# Design review: a nanobody against bacterial dihydrofolate reductase

Target, a bacterial dihydrofolate reductase: MIVSAIVAAASNHVIGDGAGLPWHLSTDMKYFKRVTLDHHVIMGRKTFDSIDRPLPKRTNIVITRDLLYAGTGILVAHSVEEALTIAYDNDETEAFIVGGGEIYRESMAYCDKIYLTRVLAEPAGSVFFPELDPATWELSSSEAHPASEKDDHAFVIEVYTRKQ

Starting nanobody: QVQLQESGGGLVQAGGSLRLSCAASGFTFSTSAMGWYRQAPGKEREFVAWINPGGSTNYADSVKGRFTISRDNAKNTVYLQMNSLKPEDTAVYYCARFAYVYGVAFEYWGQGTQVTVSS

In silico complex, binder last:
Amino acid sequence: MIVSAIVAAASNHVIGDGAGLPWHLSTDMKYFKRVTLDHHVIMGRKTFDSIDRPLPKRTNIVITRDLLYAGTGILVAHSVEEALTIAYDNDETEAFIVGGGEIYRESMAYCDKIYLTRVLAEPAGSVFFPELDPATWELSSSEAHPASEKDDHAFVIEVYTRKQ
Amino acid sequence: QVQLQESGGGLVQAGGSLRLSCAASGFTFSTSAMGWYRQAPGKEREFVAWINPGGSTNYADSVKGRFTISRDNAKNTVYLQMNSLKPEDTAVYYCARFAYVYGVAFEYWGQGTQVTVSS
């Protein structure tokens, strides 16, 4: 099973402030959906509570320390390791870590691939995506997208693979 | 519960005007990007306009200069003022919320309101 992280991060590494980022990137939102469709998506409880409902046509795994937590349309795990075990036992080929910041940090050691959208903006924010060590991570593809009527900022869709 | 409720659709003659409203609830409206999309019969849903939390706006080329998106954060409402309407503007118009929360990109849609422009 391939373990992947997927994230849109600003040039200053910001991914949020708890309430959301002040931009709209329609092209990147379609990319996120296309890459994650029909896979397991793994997120922290804070992130799930903020999206209010499971992402459609994906198997949603929510990580929480609350042993009594339950929800309709989700699977519950109590660690990153348990979430990955659930995906593996369901014959997943590629599982996606979708945040938030604590979950990205806790899961980074398990990731084989990183789908990073680098947004050419510097918003204020308090949650960050970890800096990628070039000794560990190799850029395997890069696709530049300009700002447009659909996208508030220019961005680069990057894919990183772990060096073996 | 996220809810998006559109209103203000109807029948109008070419060259006329309509104002669509979308009442939003169940999320922090003031920090969300909001938009309008439309779907004509037999066509894919297409972008019309969106507005960021700070008030900056974007429009499809086909509606620039004719349509204006605005928001009222006190009323949790987004508007689409449609002027100089053409028969090709005939569609179901959908209100949408688009958000990035930590690492998740997601979208919510309203039920839609019909706009019909007669020639």

Residues are numbered sequentially along each chain, not by an antibody scheme. All structures and binding effects described here are computed, and none is measured.

The site is a cleft lined by target A8, W23, L25, M29, F32, I51, L55 and V98, with the acidic D28 among these nonpolar residues. The binder's CDR3 reaches into it, while CDR2 meets a more polar edge formed by target P22, H24, E149, K150 and D152. The starting nanobody is the first running best.

## Trial 1: W50V

Binder W50, in CDR2, rests against target H24, E149 and K150 and hydrogen-bonds to D152. Substituting valine is predicted to be harmful, and tryptophan stays. The variant cannot be placed reliably on the target. Valine probably lacks the reach to cover this edge, and its side chain cannot donate a hydrogen bond.

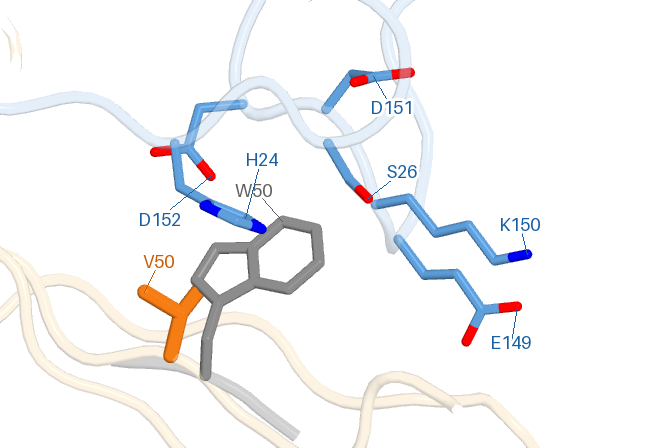
W50V near target H24, E149, K150 and D152, with the old side chain gray, the new one orange and target residues blue. These views use one predicted model apiece and draw its polar contacts as dashes; the text goes by what most predictions agree on, which may be fewer bonds.

## Trial 2: A105D

Binder A105, in CDR3, touches target M29 and F32. Aspartate here is predicted to diminish binding and is not kept. No dependable pose emerges, plausibly because a carboxylate must shed water to sit against these nonpolar side chains.

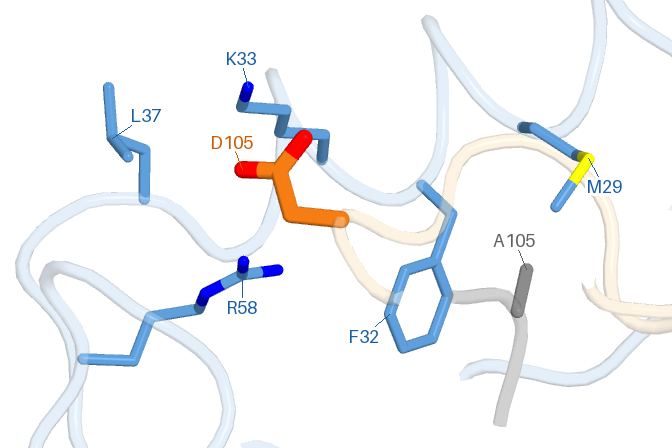
A105D, laid onto the earlier design's pose, near target M29, F32 and K33.

## Trial 3: Y100S

Binder Y100, in CDR3, lies against target A8, W23, L25 and M29. It hydrogen-bonds to target D28 and to the backbone of L21, L25 and M29. The change to serine is predicted to destabilize the complex, so the running best stands. The variant's placement is uncertain. Serine keeps a hydroxyl, but without the ring it likely can neither fill the pocket nor reach the aspartate.

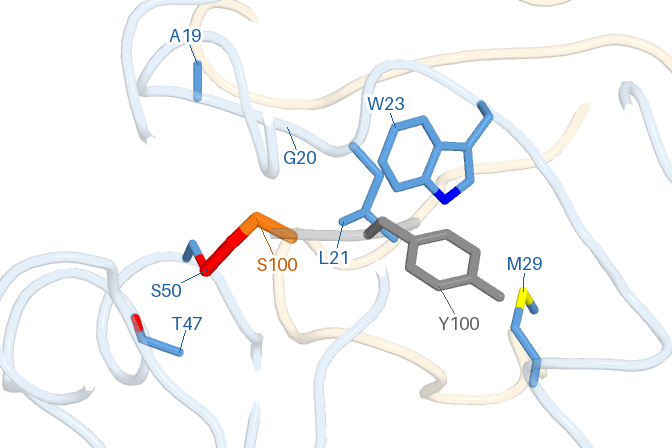
Y100S with target L21, W23 and M29.

## Trial 4: A105P

Proline replaces binder A105, the alanine beside target M29 and F32. The substitution is predicted to boost binding greatly and enters the running best.

Proline keeps both contacts. Elsewhere, binder A33 now meets target P22, binder F47 meets target H24, and binder G103 forms a backbone hydrogen bond with target A8, while binder V2 stops packing against target D52. Proline restricts the backbone, so it may hold CDR3 in a shape that seats the whole nanobody better.

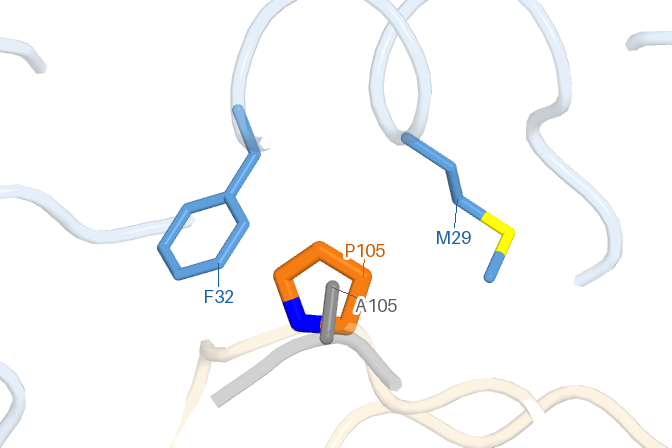
A105P beside target M29 and F32.

## Trial 5: P105V

Binder P105, resting on target M29 and F32, becomes valine. This is predicted to be very harmful, and proline remains. The variant has no reliable pose. Since valine is also nonpolar and similar in size, the position seems to depend on proline's ring geometry more than on hydrophobicity.

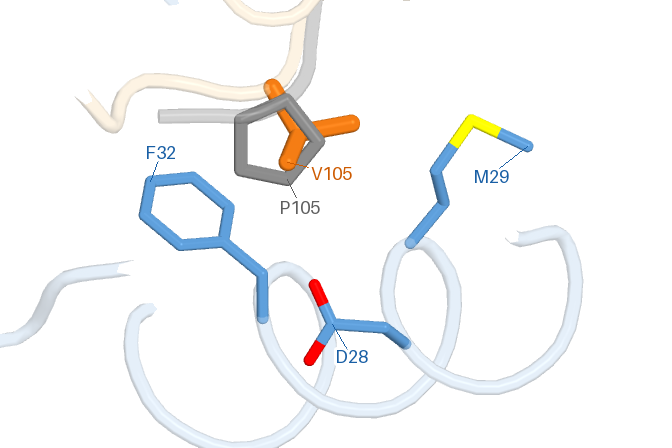
P105V with target D28, M29 and F32.

## Trial 6: A99L

Binder A99, in CDR3, only grazes target L21. Leucine in its place is predicted to be helpful and is carried forward. It lies against target G20. Glycine leaves the backbone of that loop accessible, and the longer side chain probably covers surface that alanine cannot reach.

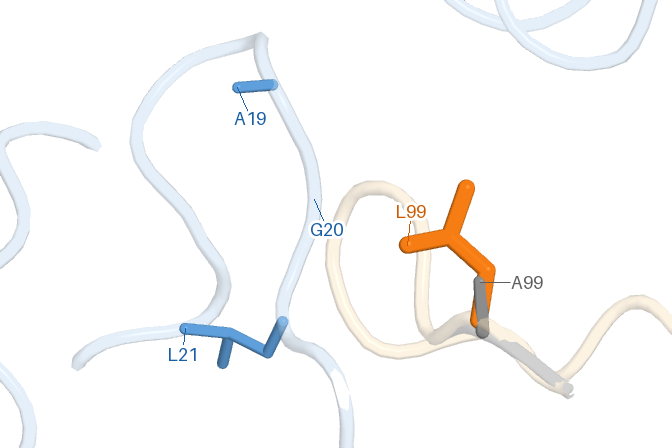
A99L next to target A19, G20 and L21.

## Trial 7: Y102E

Binder Y102, in CDR3, contacts target G18, T47, G100 and V127, and its backbone hydrogen-bonds to that of target I15. Glutamate is predicted to be harmless but no improvement, so the running best keeps tyrosine.

Glutamate preserves the backbone bond, sits against target I15, G100 and V127, and adds a hydrogen bond to the backbone of target G101. These new interactions may offset the loss of the ring.

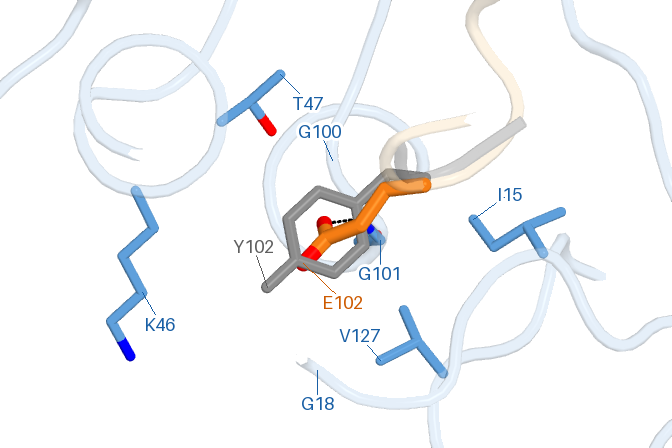
Y102E among target I15, G18, T47, G100, G101 and V127.

## Trial 8: G103R

Binder G103, in CDR3, makes backbone-to-backbone hydrogen bonds with target A8 and I15. Introducing arginine is predicted to destabilize the complex severely, and glycine is retained. No trustworthy pose is found. Where the two backbones approach so closely, there is probably no room for a long, charged side chain.

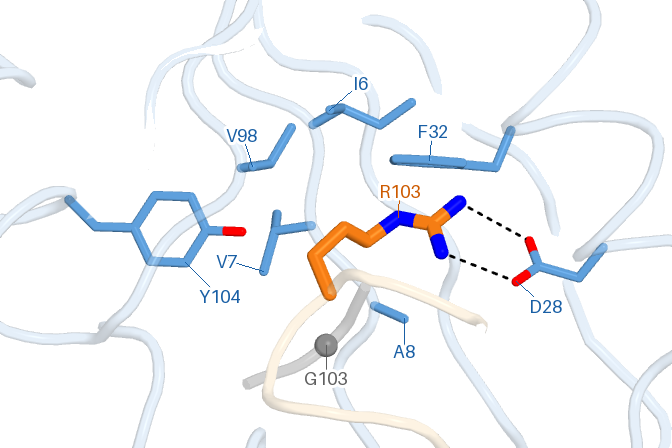
G103R with target V7, A8, D28, F32 and V98.

## Trial 9: P53G

Binder P53, in CDR2, leans on target P22. With glycine there, predicted binding is essentially unchanged, and the substitution is not adopted. Glycine makes no consistent contact with the target, which suggests that the contact between the two prolines contributes little.

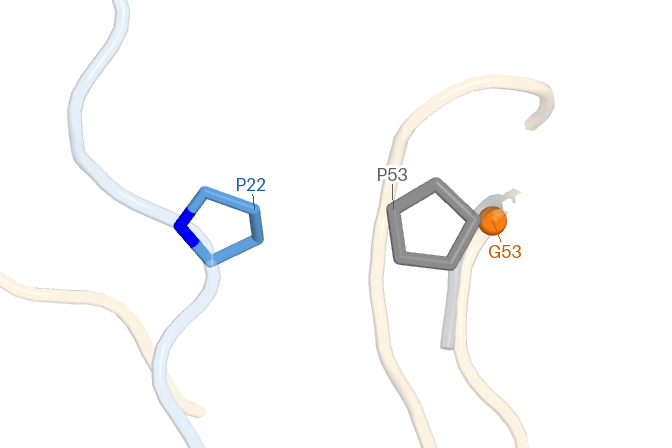
P53G beside target P22.

## Trial 10: Y59N

Binder Y59, in CDR2, has only a glancing contact with target E149. Asparagine is predicted to be harmless, with no gain, and the running best stays as it is. The new side chain likewise just brushes that glutamate, so the position is probably too peripheral for this exchange to matter.

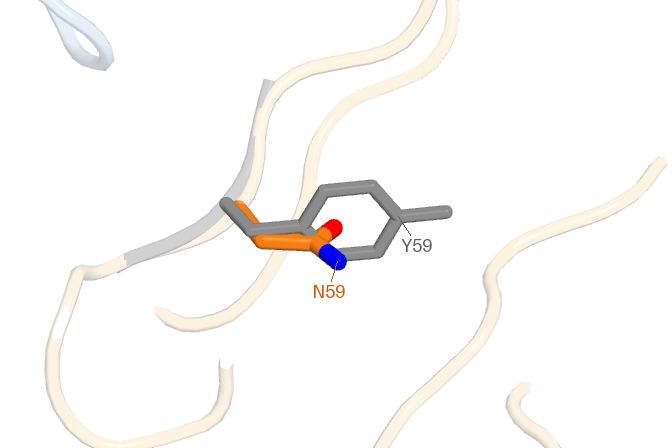
Y59N, with no target residue near enough to be drawn.

## Trial 11: P105N

Asparagine replaces binder P105 at its contact with target M29 and F32. The substitution is predicted to diminish binding sharply and is dropped. The variant cannot be positioned with confidence. Asparagine brings a polar amide to a nonpolar patch, but given the result with valine, losing proline's backbone constraint is the likelier shared cause.

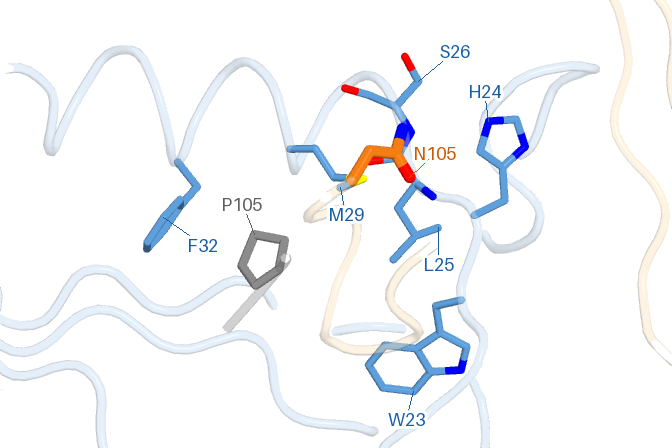
P105N, overlaid on the earlier design's pose, near target H24, M29 and F32.

## Trial 12: A33G and V104L

Binder A33, in CDR1, touches target P22 and becomes glycine. Binder V104, in CDR3, touches target F32 and V98 and becomes leucine. Together the substitutions are predicted to stabilize the complex, and both join the running best.

Leucine keeps valine's partners and also reaches target I51 and L55, while the glycine hardly meets target P22. Binder F106 gains contact with target R53. Fuller occupation of the hydrophobic pocket is a plausible explanation, but neither substitution is tested alone, so the credit belongs to the pair.

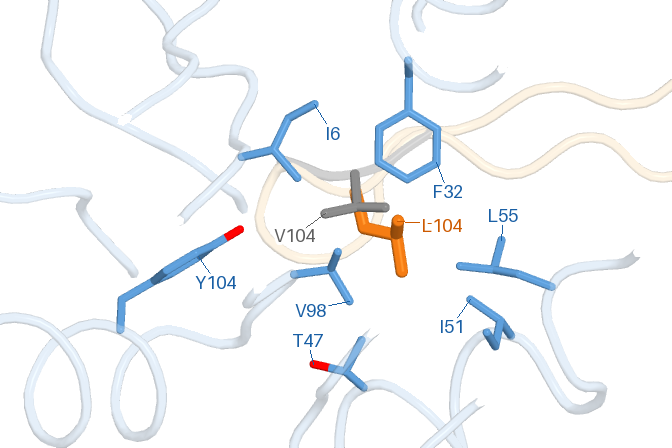
V104L among target F32, I51, L55 and V98.

## Trial 13: F98Y and L99A

In CDR3, binder F98, which lies against target H24 and M29, becomes tyrosine. Binder L99, by now in only light contact with target A19, G20, L21, W23 and M29, returns to alanine. The combination is predicted to be very harmful, and neither change is kept.

The tyrosine keeps phenylalanine's contacts, adds target W23 and hydrogen-bonds to the backbone of target L25, while the alanine only skims target L21. However, binder Y100 loses its packing with target M29, as does binder F106 with target R53. The added hydroxyl may displace the loop, the alanine may undo the gain of trial 6, or both. This trial cannot separate the two.

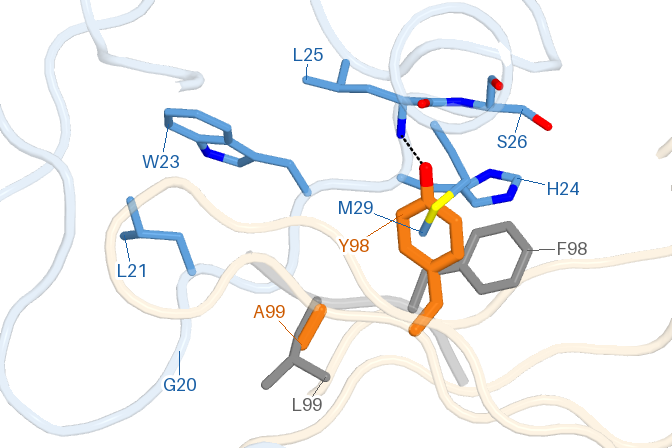
F98Y and L99A with target L21, W23, H24, L25 and M29.

## Trial 14: F106Y

Binder F106, in CDR3, sits against target I51, R53 and L55. Adding a hydroxyl to make tyrosine is predicted to diminish binding, so phenylalanine stays.

Tyrosine still touches target I51 and L55, but hydrogen-bonds to the backbone of R53 instead of packing against that residue. Target R53 also loses its backbone hydrogen bond with binder V2 and its contact with binder Y108. The new bond appears to cost more in neighboring interactions than it supplies.

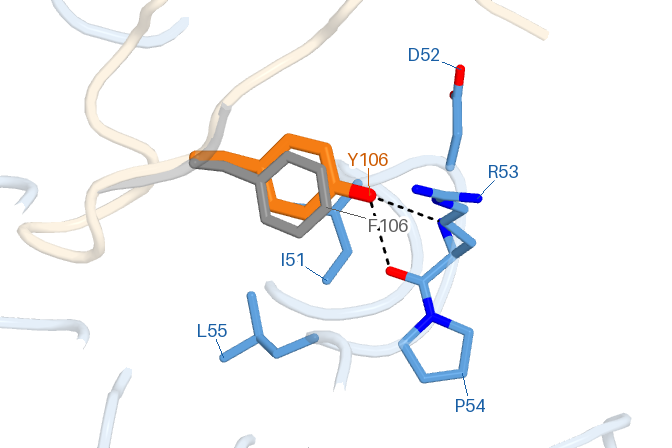
F106Y beside target I51, R53 and L55.

## Trial 15: Y100I and L104Q

Isoleucine replaces binder Y100, which contacts target A8, W23, L25, D28 and M29 and hydrogen-bonds to D28 and the L21 backbone. Glutamine replaces binder L104, which nestles among target F32, I51, L55 and V98. The pair is predicted to destabilize the complex greatly and is discarded.

No reliable pose is available to inspect. Isoleucine lacks the ring and hydroxyl, and glutamine brings an amide to a nonpolar pocket, so either or both could be responsible.

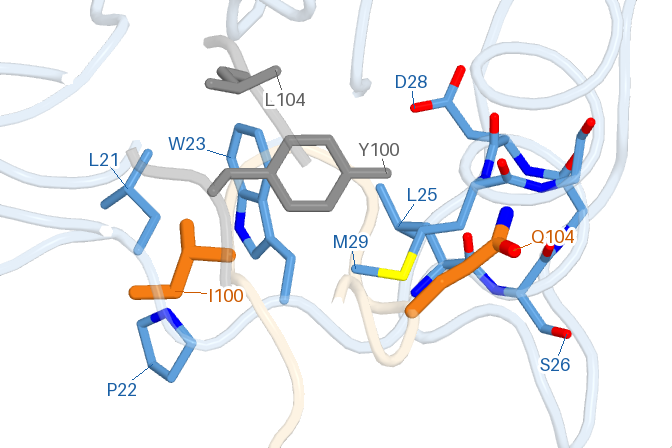
Y100I and L104Q, superimposed on the earlier design's pose, near target L21, W23, L25, D28 and M29.

## The final design: A33G, A99L, V104L and A105P

The overall best is the design from trial 12: QVQLQESGGGLVQAGGSLRLSCAASGFTFSTSGMGWYRQAPGKEREFVAWINPGGSTNYADSVKGRFTISRDNAKNTVYLQMNSLKPEDTAVYYCARFLYVYGLPFEYWGQGTQVTVSS

It is predicted to bind far better than the starting nanobody, and its interface is modelled with confidence.

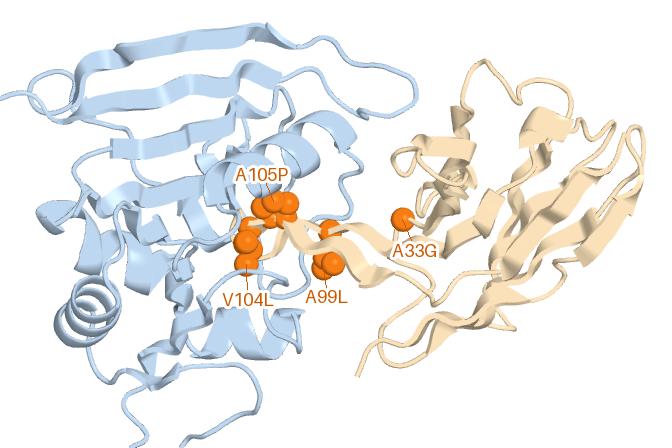
The whole final complex, with the target pale blue, the binder pale orange and side chains that differ from the start as orange spheres.

## What this target wants from a binder

The predictions favor a CDR3 that fills the cleft with a well-defined shape. The clearest preference is for proline at binder position 105, against target M29 and F32. Alanine, valine and asparagine all fare much worse, and aspartate falls below alanine. The predictions also favor binder Y100, which combines aromatic packing with a hydrogen bond to target D28, and binder G103, whose backbone pairs with target A8 and I15.

Around this core, they favor sizeable hydrophobic side chains on the binder: W50 at the edge, L99 by the target's A19 to L21 loop, and F106 against target I51, R53 and L55. Binder L104, G33 and F98 are supported only by paired substitutions. Binder positions 53, 59 and 102 each tolerate the one alternative tried, so they look like the safest places to vary.

The predictions argue against shrinking binder W50 or Y100, putting a bulky residue at 103 or replacing P105. They also advise caution with extra hydroxyls on the binder's interface phenylalanines, since both variants that carry one gain a hydrogen bond, lose neighboring contacts and are predicted to bind less well.